Biochemist: What is the target, and where does the binder sit?

Structural biologist: It is a DinB-like domain-containing protein. An 84-residue helical minibinder lies across a site made of helices, strands and loops. Every structure and outcome here is a prediction, not an experimental measurement.

Biochemist: The target sequence is: MDAAELRRAYETVLAEVDAGGFGPPEDGELSAEQIVAHLAASDELMSEATEAVLAGSPFAYYDLETIHRPQLDALVSECGGLDGLAALLRATSQKLCSLAERLGPAAETPVETVLREGFDLDVADTLPWGRTLDLHTRVHLPMHLAQLRALRRQPHMA

The starting binder, our first incumbent, is: GVDKVKEQIEDAKNSLLDFIFEDGVDDREFIISHLKNEFYLYVDNYVKEPGATDEELEELKDTLYDYIDELEDAIEEVRRRKRQ

What happens with asparagine in place of its Gly1 and threonine in place of Phe39?

Structural biologist: The pair is predicted to destabilize the complex greatly. In the incumbent, Gly1 hydrogen-bonds through its backbone to target Asp27, and Phe39, on helix 2, rests against target Leu121. Threonine offers less nonpolar surface, but the mutant cannot be placed reliably, so the cause is uncertain.

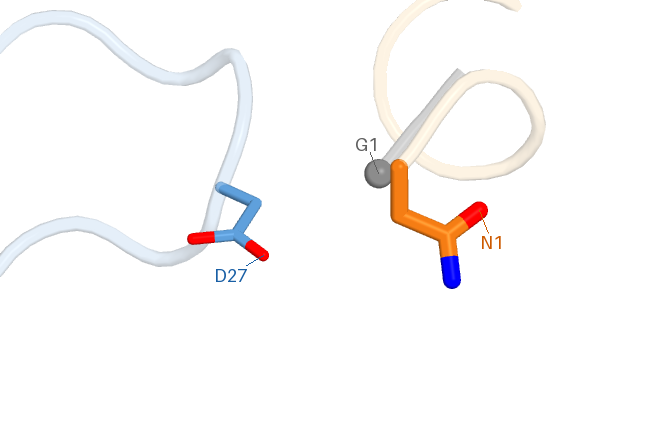
Asparagine in place of Gly1, with the old residue gray, the new one orange and target Asp27 blue. These views use one predicted model apiece and draw its polar contacts as dashes; the discussion ignores those that don't recur across predictions.

Biochemist: And aspartate in place of Phe30, with tyrosine in place of Leu57?

Structural biologist: Strong destabilization is predicted, with no dependable binding geometry. Phe30 covers target Leu127, Pro128 and Arg131, while Leu57, on helix 3, meets target Phe119. Putting a carboxylate against leucine and proline is plausibly costly, though the bulkier tyrosine may contribute.

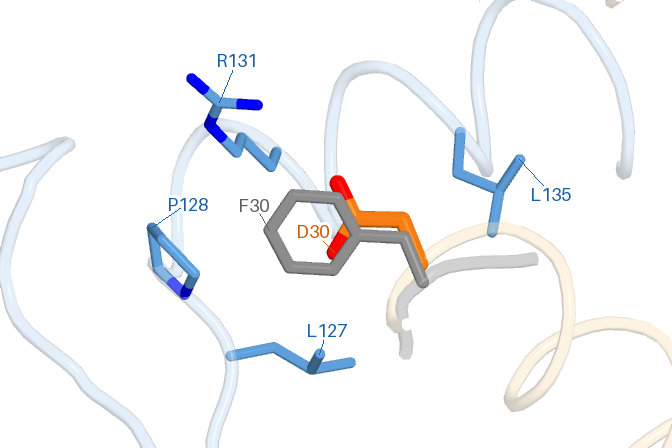
Aspartate in place of Phe30, beside target Leu127, Pro128, Arg131 and Leu135.

Biochemist: What about leucine in place of Phe19 and phenylalanine in place of Glu38?

Structural biologist: They are predicted to destabilize the complex severely. Phe19, on helix 1, lies against target Leu135, Arg138 and Val139, and Glu38 hydrogen-bonds to target His140. Phenylalanine's side chain cannot make that bond, and leucine is smaller than the ring it replaces. The new contacts are unresolved.

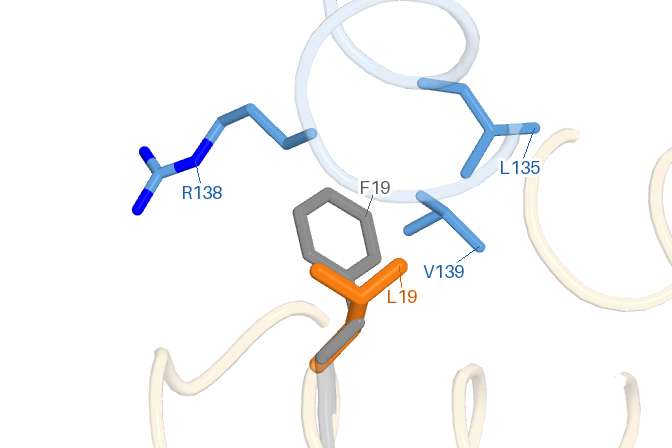
Leucine in place of Phe19, overlaid on the earlier pose near target Leu135, Arg138 and Val139.

Biochemist: Phenylalanine in place of Tyr40, with lysine in place of Leu57?

Structural biologist: The prediction is a greatly destabilized complex of uncertain arrangement. Tyr40 touches target Leu115, Glu117 and Phe119, and Leu57 shares that phenylalanine. Either losing the hydroxyl or charging a nonpolar contact could be responsible.

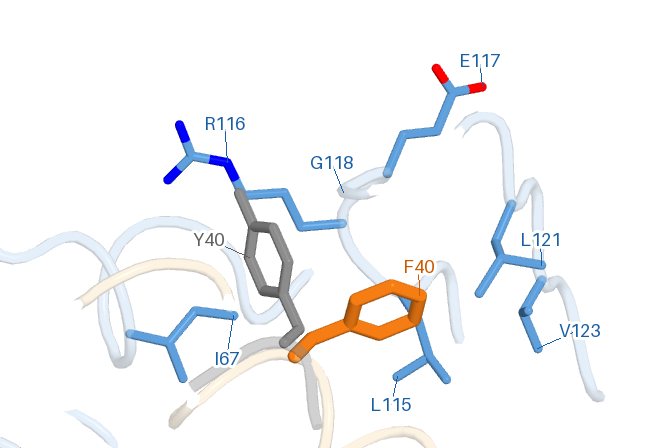
Phenylalanine in place of Tyr40, near target Ile67, Leu115, Glu117 and Leu121.

Biochemist: How about glutamate in place of Lys36 and phenylalanine in place of Tyr65?

Structural biologist: These are expected to destabilize the complex sharply, so the start remains the incumbent. Lys36 only grazes target Leu115 and Val123, as Tyr65 does target Leu121. Such light contacts do not explain why the mutant lacks a reliable fit.

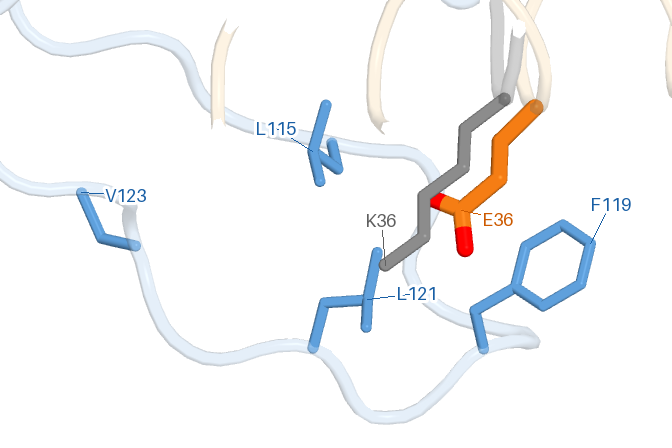
Glutamate in place of Lys36, near target Leu115, Phe119, Leu121 and Val123.

Biochemist: What do glycine in place of the binder's Glu29 and serine in place of Asn37 do?

Structural biologist: They are predicted to stabilize the complex, and both carry forward. Glu29 sits close to the like charge of target Asp125; glycine presumably relieves that repulsion, and its backbone hydrogen-bonds to the aspartate. Position 37 trades contact with target Leu64 for a hydrogen bond to target Asp63. Either mutation could supply the gain.

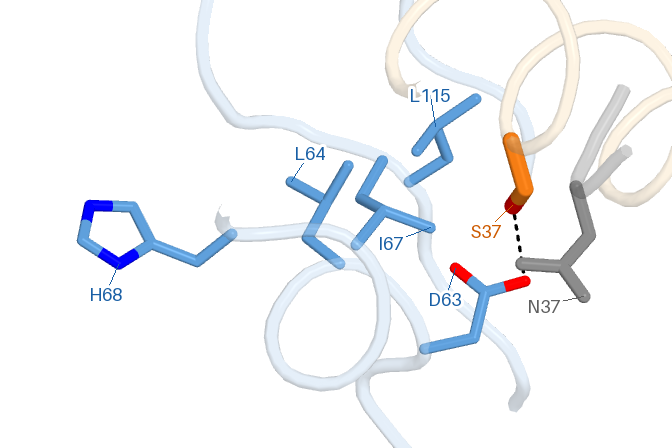
Serine in place of Asn37, near target Asp63, Leu64, Ile67 and His68.

Biochemist: Then threonine in place of Ser37, with serine in place of Leu41?

Structural biologist: A large destabilization is predicted, leaving the binder's position unclear. In the incumbent, Ser37 bonds to target Asp63, and Leu41 nestles against target Leu30 and Ile67. Serine may be too small and polar for that patch, and threonine's extra methyl may crowd its neighbors.

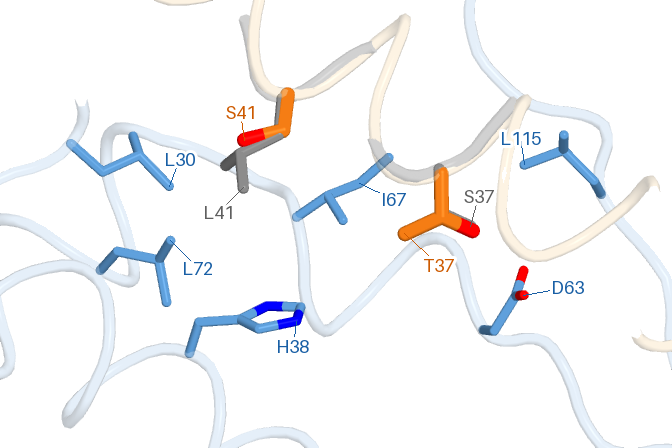
Serine in place of Leu41 and threonine in place of Ser37, overlaid on the earlier pose near target Leu30, His38, Asp63 and Ile67.

Biochemist: Methionine in place of Val25 and tryptophan in place of Lys36?

Structural biologist: This mutant is predicted to destabilize the complex greatly. Val25, in a loop, just brushes target Leu135, while Lys36 now lies along target Leu115, Leu121 and Val123. A rigid indole may not fit where flexible lysine does, but there is no trustworthy mutant structure to check.

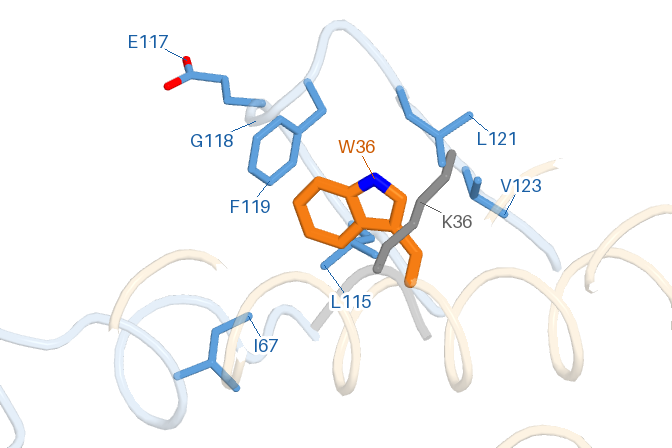
Tryptophan in place of Lys36, near target Leu115, Phe119, Leu121 and Val123.

Biochemist: And histidine in place of the binder's Asp27, with phenylalanine in place of Tyr40?

Structural biologist: Severe destabilization is predicted, without a settled binding mode. The mutations remove the loop carboxylate that pairs with target Arg131 and the hydroxyl of a ring touching target Ile67 and Phe119. Both mutants carrying Phe40 fare badly, though neither isolates it.

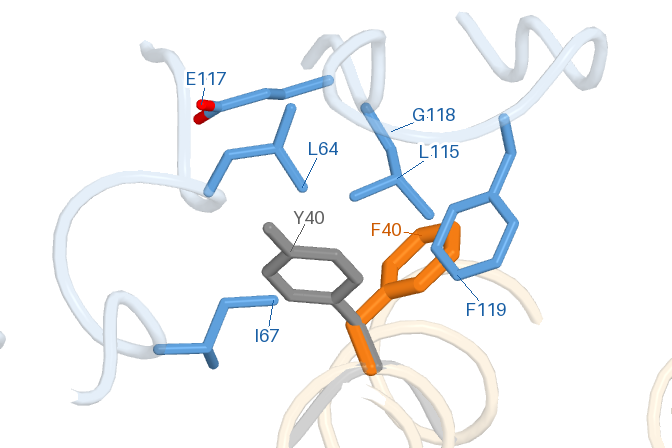
Phenylalanine in place of Tyr40, overlaid on the earlier pose near target Leu64, Ile67, Glu117 and Phe119.

Biochemist: What about leucine in place of Phe30 and serine in place of Lys48?

Structural biologist: Together they are predicted to stabilize the complex greatly, giving a new incumbent. Phe30 at this stage contacts target Leu135, whereas leucine also reaches target Leu127, Arg131 and Thr132, suggesting that a branched side chain fits better. Lys48 has no steady partner, but serine settles against target Arg69. Their contributions cannot be separated.

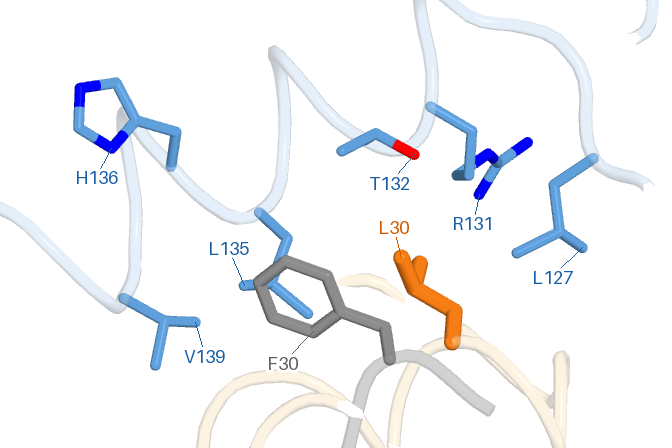
Leucine in place of Phe30, among target Leu127, Arg131, Thr132 and Leu135.

Biochemist: Asparagine in place of Ser37, with glutamate in place of Asp54?

Structural biologist: The complex is predicted to be heavily destabilized, with no clear docking position. In this incumbent Ser37 only skims target Ile67 and Leu115, and Asp54 has no consistent target contact. Asparagine is also the starting residue at 37, and the contacts leave the result unexplained.

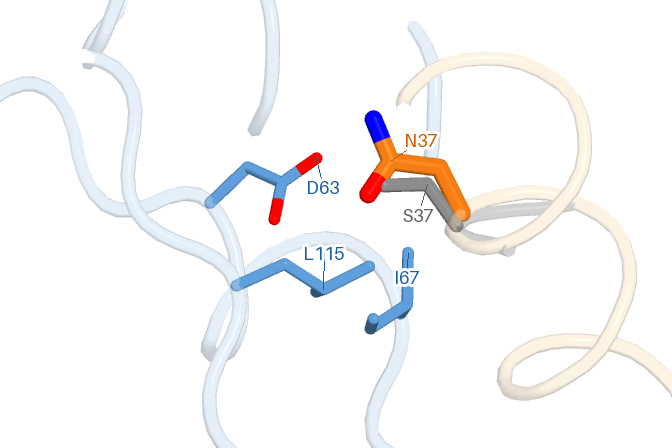
Asparagine in place of Ser37, overlaid on the earlier pose near target Asp63, Ile67 and Leu115.

Biochemist: How does the binder fare with methionine in place of Leu30 and glutamate in place of Leu64?

Structural biologist: That pair is predicted to destabilize the complex. Methionine keeps target Leu127, Arg131 and Leu135 but loses Thr132. On helix 3, glutamate gives up leucine's contact with target Leu121, which binder Phe39 also loses. A charge probably suits that nonpolar surface poorly.

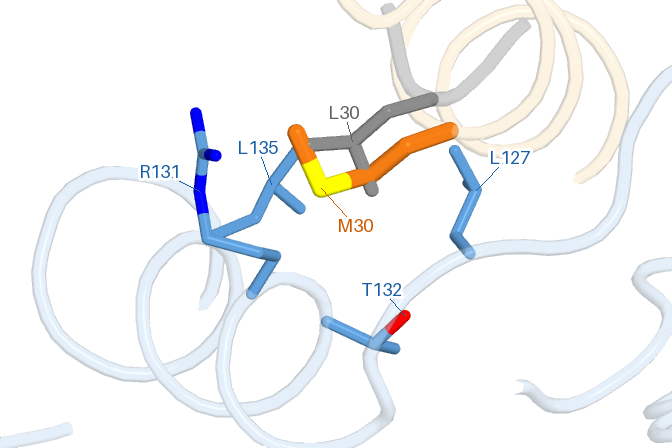
Methionine in place of binder Leu30, among target Leu127, Arg131, Thr132 and Leu135.

Biochemist: Leucine in place of Gln8 and phenylalanine in place of His34?

Structural biologist: Stabilization is predicted, and this mutant becomes the incumbent. Position 8 exchanges a hydrogen bond to the backbone of target Gly28 for packing against target Gln147. Phenylalanine retains histidine's contacts with target Leu135 and His140 and adds Val139 and Met143. That largely nonpolar patch plausibly prefers the more hydrophobic ring, although Leu8 may share the credit.

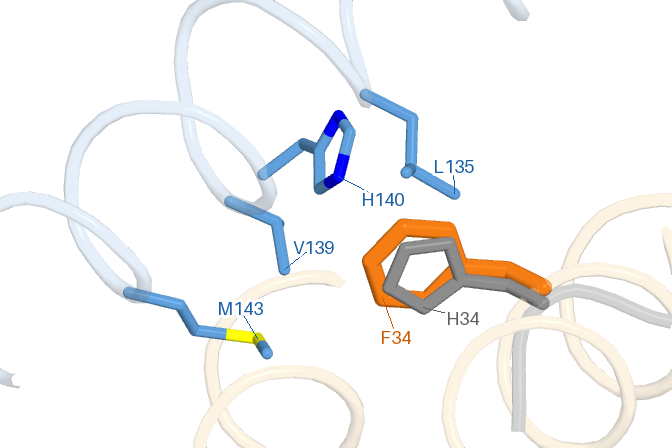
Phenylalanine in place of His34, among target Leu135, Val139, His140 and Met143.

Biochemist: What of glutamate in place of Asp23 and alanine in place of Ser33?

Structural biologist: Predicted stability is essentially unchanged, so the incumbent stays. Glutamate preserves the salt bridge to target Arg138, and alanine rests on target Val123, which serine only brushes. Elsewhere, gained and lost contacts may offset each other.

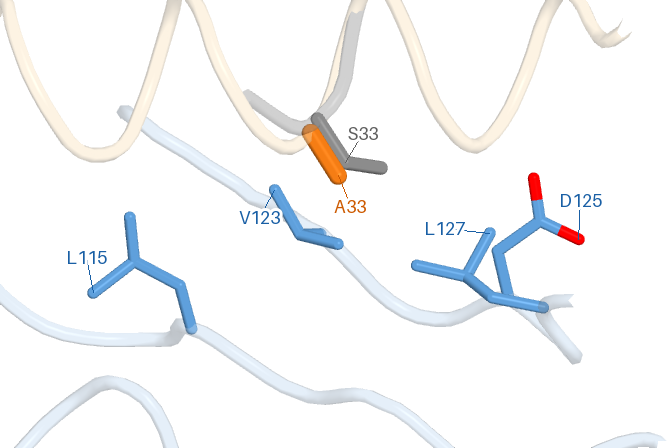
Alanine in place of Ser33, near target Leu115, Val123, Asp125 and Leu127.

Biochemist: Histidine in place of Leu8, with tyrosine in place of Phe34?

Structural biologist: These are predicted to destabilize the complex. Histidine hydrogen-bonds to target Gln147, where leucine packs, and tyrosine keeps phenylalanine's partners. Burying a hydroxyl may be costly, but binder Ser37 also loses its bond to target Asp63, so the cause is ambiguous.

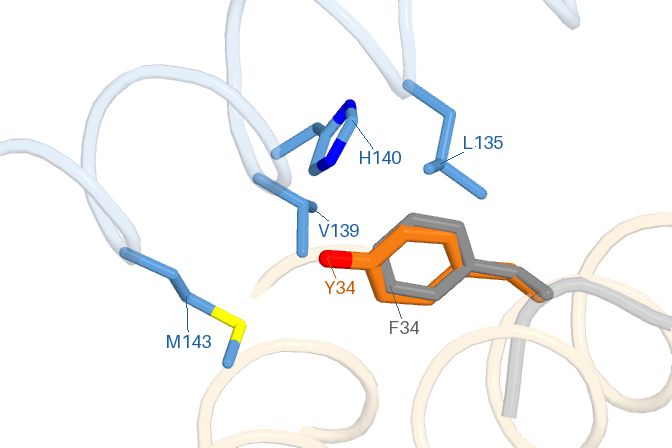
Tyrosine in place of Phe34, among target Leu135, Val139, His140 and Met143.

Biochemist: And glycine in place of Phe34, with glutamine in place of the binder's Leu64?

Structural biologist: Drastic destabilization is predicted, and no convincing arrangement emerges. Glycine removes the ring covering target Leu135, Val139, His140 and Met143, and may loosen helix 2. Binder Leu64 hardly reaches target Glu117 here, though replacing it could affect the binder's own fold.

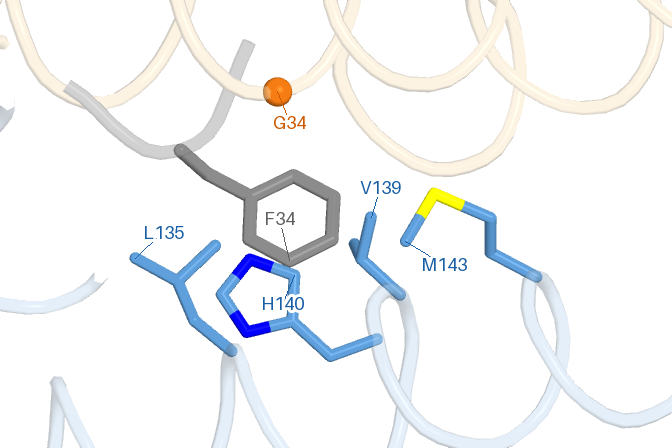
Glycine in place of Phe34, near target Leu135, Val139, His140 and Met143.

Biochemist: What about tyrosine in place of Lys36 and glutamine in place of Leu41?

Structural biologist: The prediction is a destabilized complex. Position 36 shifts from target Val123 to Leu121. Glutamine keeps leucine's contacts with target Leu30, His38 and Ile67, but its amide may suit them less well. Binder Glu38 also loses a hydrogen bond to target His144.

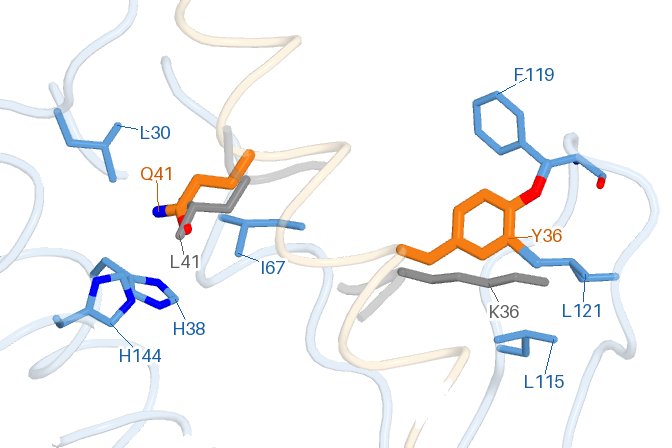
Glutamine in place of Leu41 and tyrosine in place of Lys36, near target Leu30, His38, Ile67 and Leu121.

Biochemist: Which design ranks highest overall?

Structural biologist: The one carrying Leu8, Gly29, Leu30, Phe34, Ser37 and Ser48, predicted to form a far more stable complex than the start. Its sequence is: GVDKVKELIEDAKNSLLDFIFEDGVDDRGLIISFLKSEFYLYVDNYVSEPGATDEELEELKDTLYDYIDELEDAIEEVRRRKRQ

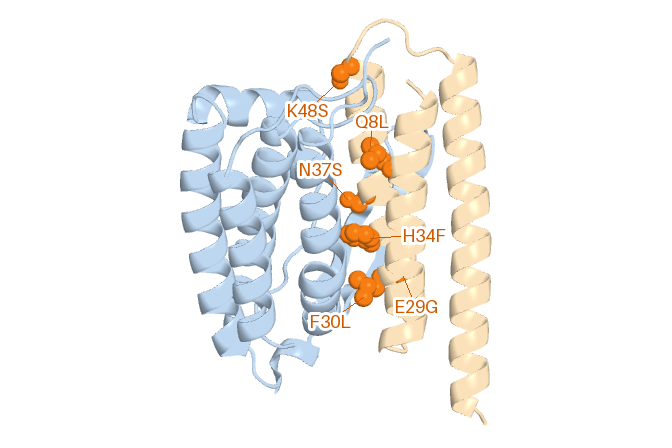
The final complex, with the target pale blue, the binder pale orange and side chains that differ from the start as orange spheres.

Biochemist: So what does this target want from a binder?

Structural biologist: The predictions favor a nonpolar face centered on helix 2. Binder Leu30 and Phe34, with Phe19 from helix 1, cover the target helix around Leu135 and Val139. Binder Leu41 meets target Leu30 and Ile67, Tyr40 spans target Ile67 and Glu117, and Phe39 and Val43 rest on target Phe119.

Around that face, they favor matched polar groups: acids at binder positions 23 and 27 for target Arg138 and Arg131, Glu38 for target His140 and His144, and serines at 37 and 48 near target Asp63 and Arg69.

They disfavor an acid facing target Asp125, added polarity or much smaller side chains at binder positions 30, 34 and 41, and bulky aromatics at 36. Because the mutations all come in pairs, each single-position preference remains an inference.